# A nanobody against bacterial peptide deformylase

Peptide deformylase is the bacterial enzyme that removes the formyl group from the first methionine of new proteins. The site considered here consists mostly of loops, bordered by strand and helix residues.

Target sequence: MMPLSYFGSEVLRQPAQPVIKVSAEIKKLIEEMFETNKAANGVGLAAPQVGVGKRVVIIDLSHTGIEPFALVNPILIRGRGSAEDSEGCLSLPGIFLPVPRFEKISVRARDEKGRSIVIDAEGFLARVIQHELDHLDGKLFIDRVEDKEAVERELLALKDRLAQIALTGKWEQDDE

Starting nanobody: EVQLVESGGGLVQAGGSLRLSCVASGIITDETVFAWYRQPPGNERDWVATIYDEKTSYADSVKGRFTVSRDNAKNTLYLQMNSLEPEDTATYYCWDLANDIWGQGTLVTVSS

Predicted starting complex, target first:
């Protein structure tokens, strides 16, 4: 279990370092990222979100029957279409805003065993993958939201939530 | 096919400065992720810096002393190295992540 990096952390705004090979260290990072993501009820996680500035992401949509997987040094090679839908982020707790994304994508990467792969994805899977890839380039989903006033309002509210997390060590989504 | 050629290495005394260049044979853009790595004699390649658009990141050992930059019009990446130490002695490589292409390297030797 690794601590989450929250909005304002430097690592979330820096380009993540490429990984030369999928070493034992990288495999351990991937395992810990899956544990952290599951504990936080996330559908995806990027290494910067656990304080590690490396180009590694994981996707866990297992509730839909898709086997969880990791992408190392992923590159978006093609995107088609456009759809807007709500996105949230473990690093910006409590914010949900509409984000335009490609409907269909192709991604080149290495898998957790170091093999070269190409993944074609659409719909929600495509959205989650694009969300995680942005983290590797220091981008957050709020950067893509058109309604900038909504973003500013949500970021002001987030400031209070992050202060609470710093004091108590946790934050619960939605009102109890 | 993109090729990368590093230059600007050489012998320098501790405390000195060098500027490395990495020239790409193809067109580079703000969307291209590049990294500088170095390989000290007898060791594996270590990460030095990454650049994407105008965003940069650095290894702790070089932060504050090294600066990475790019000139897209010249298809060139730069690594400005200041306050060089003997521990910075290495062959320096640039890496184009999208094409998975490395340059041939340029040797930097820092003497005491």
């Amino acid at each position: 279990m690794m601590p989450l990096s929250y909005f304002g952390s430097e690592v979330l705004r820096q380009p993540a370092q490429p990984v030369i090979k999928v070493s034992a260290e990288i495999k351990k990072l991937i395992e810990e990222m899956f544990e952290t993501n599951k504990a936080a009820n996330g559908v995806g996680l990027a290494a910067p979100q656990v304080g590690v500035g490396k180009r590694v992401v994981i996707i866990d949509l297992s509730h839909t029957g898709i086997e969880p997987f990791a992408l190392v040094n992923p590159i978006l090679i093609r995107g088609r279409g456009s759809a807007e839908d709500s996105e949230g982020c473990l690093s910006l707790p409590g914010i949900f805003l509409p984000v335009p994304r490609f409907e269909k994508i192709s991604v080149r990467a290495r898998d957790e065993k170091g093999r070269s792969i190409v993944i074609d994805a659409e719909g929600f899977l495509a959205r989650v993958i694009q969300h995680e890839l942005d983290h590797l380039d220091g981008k957050l989903f709020i950067d893509r939201v058109e309604d900038k006033e909504a973003v500013e309002r949500e970021l002001l509210a987030l400031k209070d939530r992050l202060a609470q997390i710093a004091l108590t060590g946790k934050w619960e989504q939605d009102d109890e | 096919e993109v090729q990368l050629v590093e230059s600007g290495g050489g012998l320098v005394q501790a405390g000195g400065s060098l500027r490395l260049s990495c020239v790409a044979s193809g067109i580079i853009t703000d969307e291209t992720v590049f990294a500088w790595y170095r390989q000290p004699p007898g060791n594996e390649r270590d990460w030095v810096a990454t650049i994407y658009d105008e965003k940069t990141s650095y290894a702790d050992s070089v932060k504050g002393r090294f600066t990475v930059s790019r000139d897209n019009a010249k298809n060139t990446l730069y690594l400005q190295m200041n306050s060089l130490e003997p521990e910075d002695t290495a062959t320096y490589y640039c890496w184009d992540l999208a094409n998975d292409i490395w340059g041939q390297g340029t040797l930097v030797t820092v003497s005491s």

All structures and binding outcomes here are computational estimates, and none has been measured. Numbering is sequential along each chain and follows no antibody scheme.

The target's loop from Q14 to I20 offers exposed backbone and the nonpolar side chains of P15, P18, V19 and I20. Its R13, D137 and K139 form a charged patch near P15, while I75, R108 and R110 face the nanobody's CDR3. Each variant is made from, and compared with, the best design so far, called the incumbent.

## S57N + A98D

The binder's S57, in CDR2, lies against target Q14 and P15 and hydrogen-bonds to the P15 backbone. A98, in CDR3, bonds through its own backbone to target R108. For binding to the target, S57N + A98D is predicted to be highly detrimental. No reliable pose emerges. Asparagine may overshoot serine's short hydrogen bond, but either edit could be responsible.

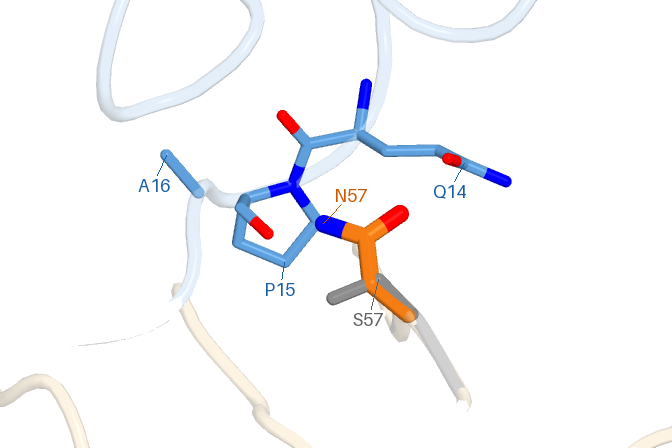
S57N overlaid on the incumbent's pose, with the old side chain gray, the new one orange and target Q14, P15 and A16 blue. These views use one predicted model apiece and draw its polar contacts as dashes; the text follows the consensus of the predictions, so the two can differ.

## W95Y

W95, in CDR3, covers target P18, V19 and I20. With tyrosine there, binding is expected to fall far below the incumbent's. The nanobody cannot be placed with confidence. The smaller, more polar ring probably fails to span these nonpolar residues as the indole does.

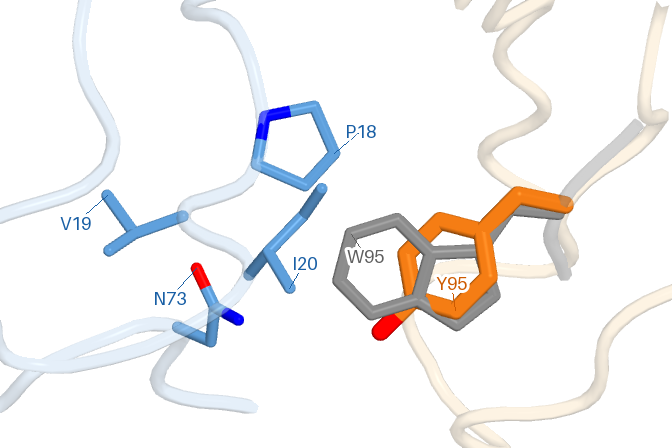
W95Y overlaid near target P18, V19 and I20.

## V33L + A98D

V33, in CDR1, rests against target R55, and binder A98 makes its backbone bond to target R108. The variant is predicted to bind much less strongly than the incumbent. Its contacts are uncertain. Suspicion falls on the recurring A98D, although leucine could also crowd R55.

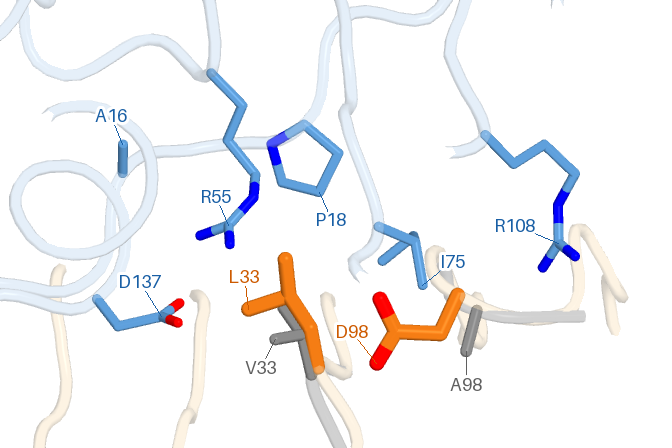
V33L and A98D overlaid near target P18, R55, I75 and R108.

## K55E

The binder's K55, in CDR2, touches target P15 and hydrogen-bonds to the backbone of D137 and G138, close to the target's positive R13. Reversing its charge is computed to be highly detrimental. No dependable pose results. Glutamate cannot donate hydrogen bonds to backbone carbonyls and may repel D137, costs that apparently outweigh any attraction to R13.

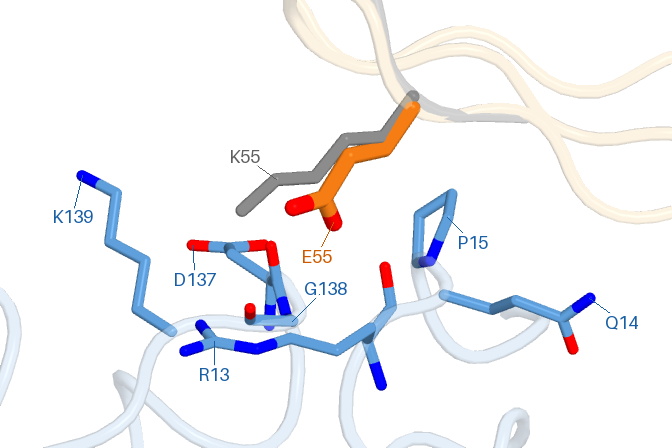
K55E overlaid near target R13, P15, D137 and G138.

## T56K + L97Y

T56, in CDR2, only grazes target Q14 and P15, whereas L97, in CDR3, nestles among target P18, R55, N73 and I75. Once both are edited, binding is expected to decrease sharply. The model offers no trustworthy arrangement. Tyrosine may be too large for leucine's niche, though its effect cannot be separated from the lysine's.

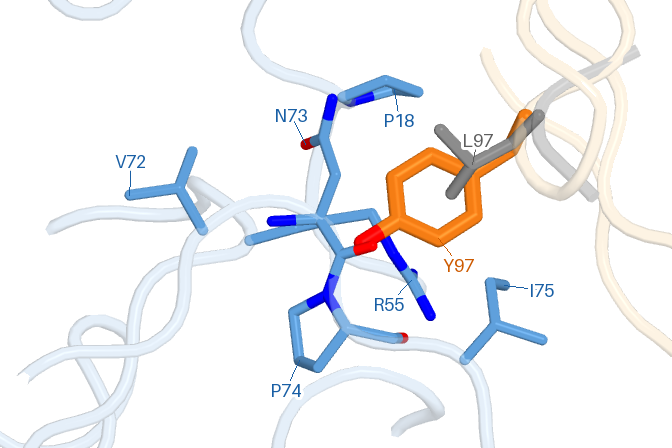
L97Y overlaid near target P18, R55, N73 and I75.

## A35Y + T56Q

A35, in CDR1, meets target P18, while binder T56 sits at the margin of the same loop. This variant is modelled as binding far more weakly than the incumbent. Its placement is doubtful. An aromatic ring where a methyl group sufficed could push the loop away, and T56Q may contribute.

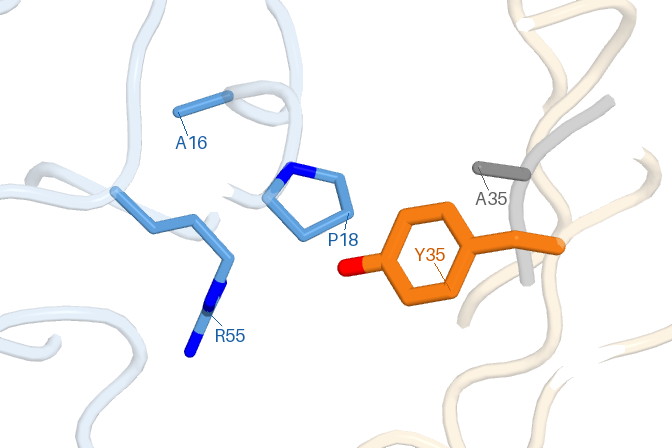
A35Y with target A16, P18 and R55.

## I51Y + L97Y

I51, in CDR2, has no consistent target contact, and binder L97 occupies the niche by target P18 and I75. Placing tyrosine at both is predicted to be very harmful to binding. No convincing complex forms. A second loss involving L97Y suggests crowding, but I51Y might instead disturb the nanobody's own packing.

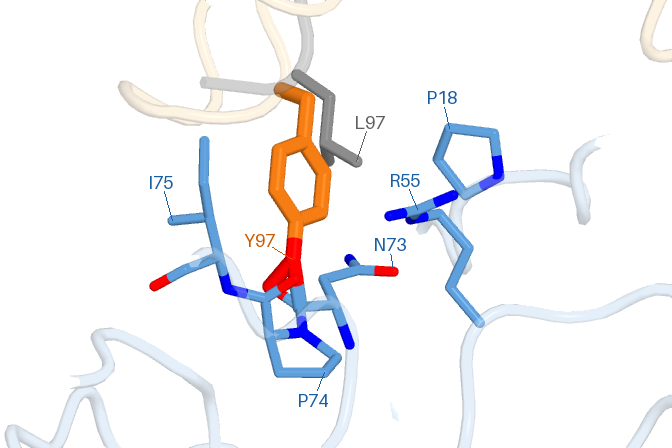
L97Y with target P18, R55, N73 and I75.

## A98Q

This edit changes only binder A98, whose backbone bonds to target R108. Binding is expected to drop steeply relative to the incumbent. The pose becomes uncertain, and the contacts do not explain why, since glutamine could make the same backbone bond.

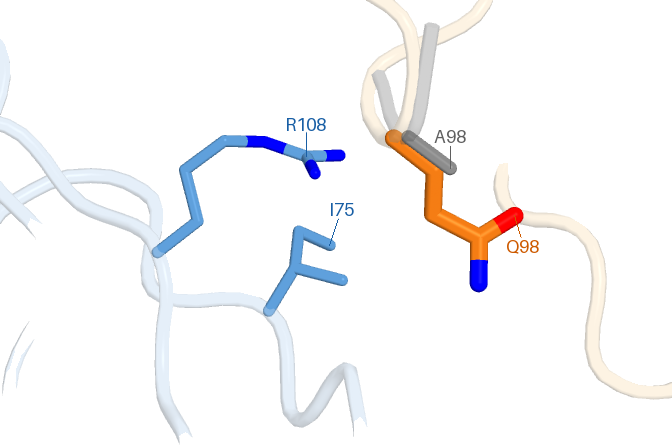
A98Q overlaid near target I75 and R108.

## Y52V + T56L

Y52, in CDR2, leans on target D137 and K139 and hydrogen-bonds to the latter. Binder T56 brushes target Q14 and P15. The variant is predicted to bind much less strongly than the incumbent. Without a reliable pose, the cause could be the missing tyrosine contacts, a CDR2 unsettled by leucine, or both.

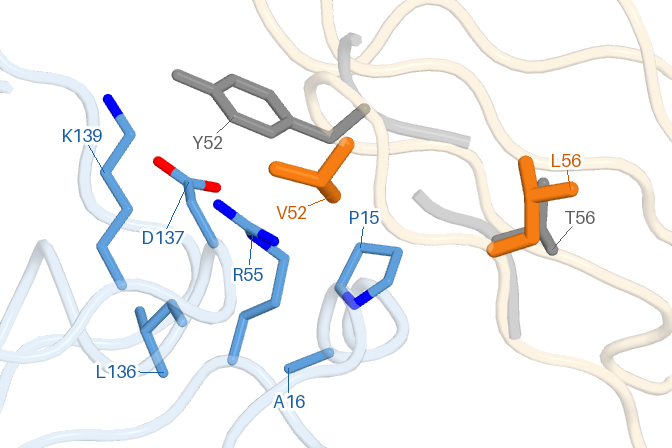
Y52V and T56L overlaid near target P15, D137 and K139.

## A35L

Leucine replaces the binder alanine that touches target P18. For binding, A35L is computed to be severely detrimental. No new contacts can be assigned. Because the edit stands alone, it supports the inference that P18 approaches too closely to leave room for a larger side chain, even a nonpolar one.

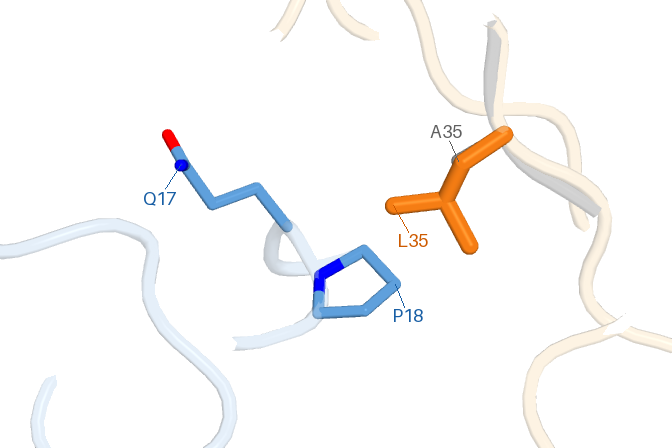
A35L overlaid near target Q17 and P18.

## T50I + Y52W

In CDR2, T50 contacts target P15, and Y52 contacts target D137 and K139. With both enlarged, binding is expected to decrease greatly. The bound geometry is unresolved. Added hydrophobic bulk may suit this partly charged surface poorly, though neither edit is isolated.

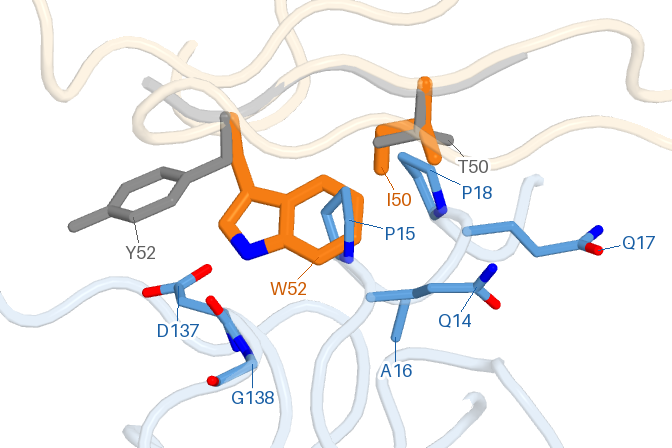
T50I and Y52W overlaid near target P15, D137 and G138.

## L97F + A98Q

These CDR3 neighbours supply the packing near target I75 and the backbone bond to target R108. The variant is modelled as binding far less strongly than the incumbent. It has no credible pose. A98Q already causes a large predicted loss alone, so little can be concluded about phenylalanine.

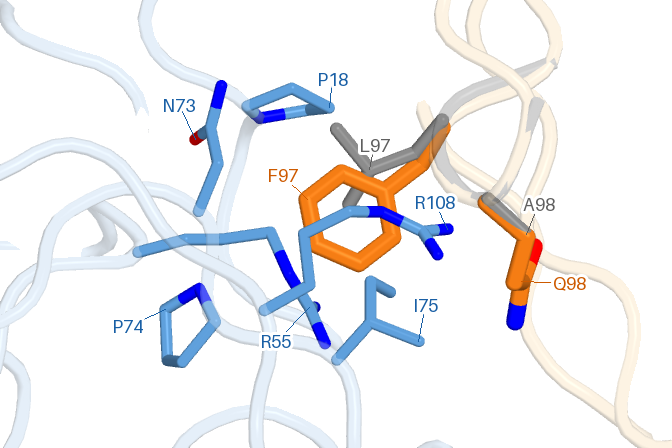
L97F and A98Q overlaid near target P18, N73, I75 and R108.

## A35R + K55D

Binder A35 touches target P18, and binder K55 bonds to the target backbone at D137 and G138. The paired edits are predicted to be highly detrimental. Their contacts cannot be established, but both echo earlier losses: arginine probably crowds P18, and aspartate removes a hydrogen-bond donor. The starting design remains the incumbent.

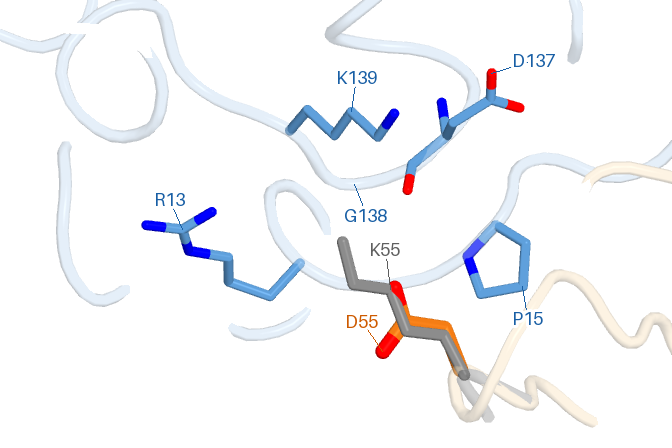
K55D overlaid near target R13, D137 and G138.

## Y52V

Valine again replaces the binder tyrosine that contacts target D137 and K139, this time with T56 retained. Binding is expected to increase relative to the incumbent, and Y52V is carried forward.

V52 sits against target P15 and D137. The tyrosine's hydrogen bond disappears, but the neighbouring binder residue D53 gains a salt bridge to K139. Binder K55 settles against target G138 while losing its bond to the D137 backbone. Removing the ring plausibly lets CDR2 fit the charged patch better. The comparison also implicates T56L in the earlier paired loss, despite threonine's marginal contact.

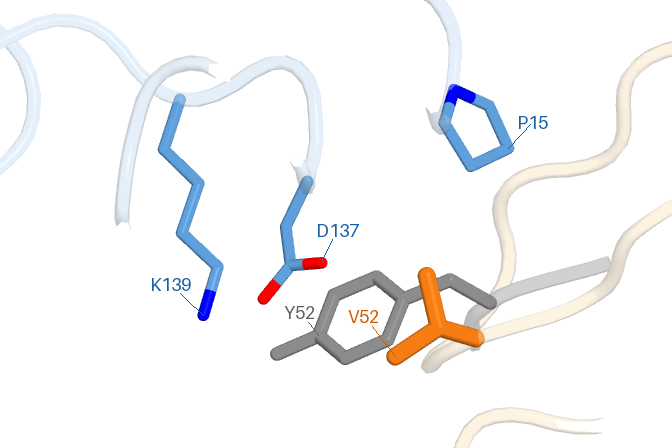
Y52V with target P15, D137 and K139.

## S57D

Binder S57 still touches target Q14 and P15 and bonds to the P15 backbone. The aspartate variant is predicted to bind much more weakly than the incumbent, which keeps its serine. No secure pose is found. Together with the variant containing S57N, this suggests that the position needs a short hydrogen-bond donor.

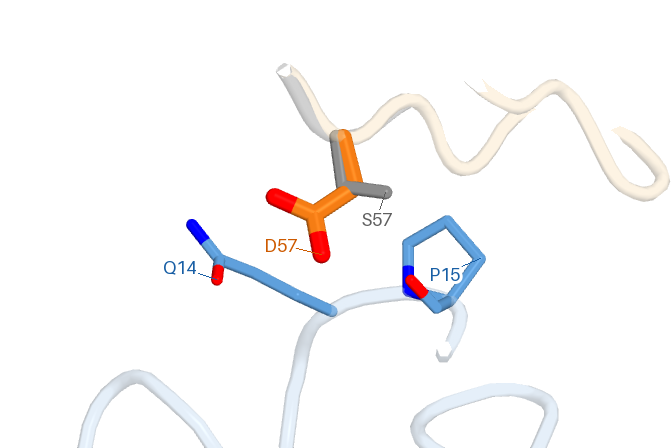
S57D overlaid near target Q14 and P15.

## V52K + A98R

In the incumbent, V52 touches target P15 and D137, and A98 rests on target I75 while bonding to R108. For binding to the target, V52K + A98R is predicted to be beneficial, and both edits are kept.

K52 gives up the P15 contact but forms a salt bridge with D137, despite the like charge of target K139 nearby. R98 loses the I75 contact, keeps the backbone bond to R108 and adds a hydrogen bond to the backbone of target L76. Arginine may reach a partner that glutamine and aspartate cannot, so size alone is unlikely to explain the earlier losses there. Either edit, or both, could account for the gain.

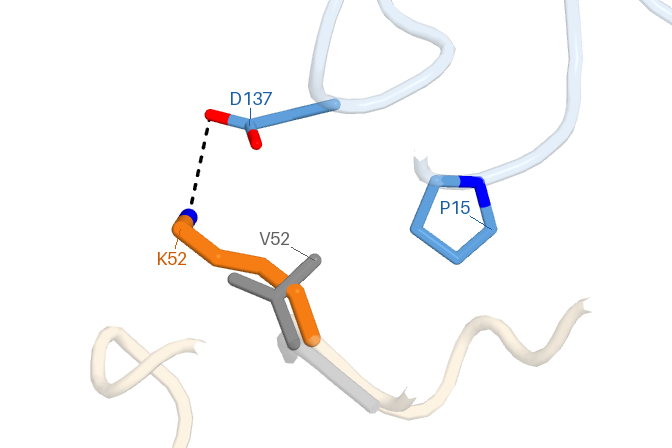
V52K with target P15 and D137.

## Y52K + A98R in the whole interface

The best design differs from the start by Y52K + A98R. It is predicted to bind far better than the starting nanobody, with moderate confidence in the modelled interface.

Final nanobody: EVQLVESGGGLVQAGGSLRLSCVASGIITDETVFAWYRQPPGNERDWVATIKDEKTSYADSVKGRFTVSRDNAKNTLYLQMNSLEPEDTATYYCWDLRNDIWGQGTLVTVSS

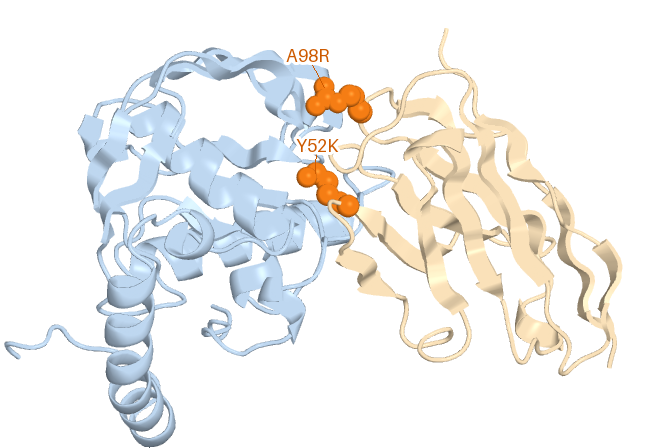
The final complex, with the target pale blue, the binder pale orange and the changed side chains, K52 and R98, as orange spheres.

The predictions favor a binder that closely covers the target's P18 to I20 stretch, with a broad aromatic at 95, leucine at 97 and a very small residue at 35. Framework residues Y37, W47 and W102 extend this cover, and binder D100 pairs with target R110, although no edit tests these four.

Around that core, the predictions favor polar groups of suitable reach. In CDR2, these are serine at 57 for the target's P15 backbone, lysine at 55 for its G138 backbone, and K52 and D53 opposite its D137 and K139. Valine also serves better than tyrosine at 52. In CDR3, arginine at 98 reaches the target's L76 backbone, though it is assessed only alongside K52.

They disfavor added bulk at 35, tyrosine at 95, acidic residues at 55 or 57, leucine at 56 and glutamine at 98. Aromatics at 97 and aspartate at 98 are also suspect, on the weaker evidence of paired edits.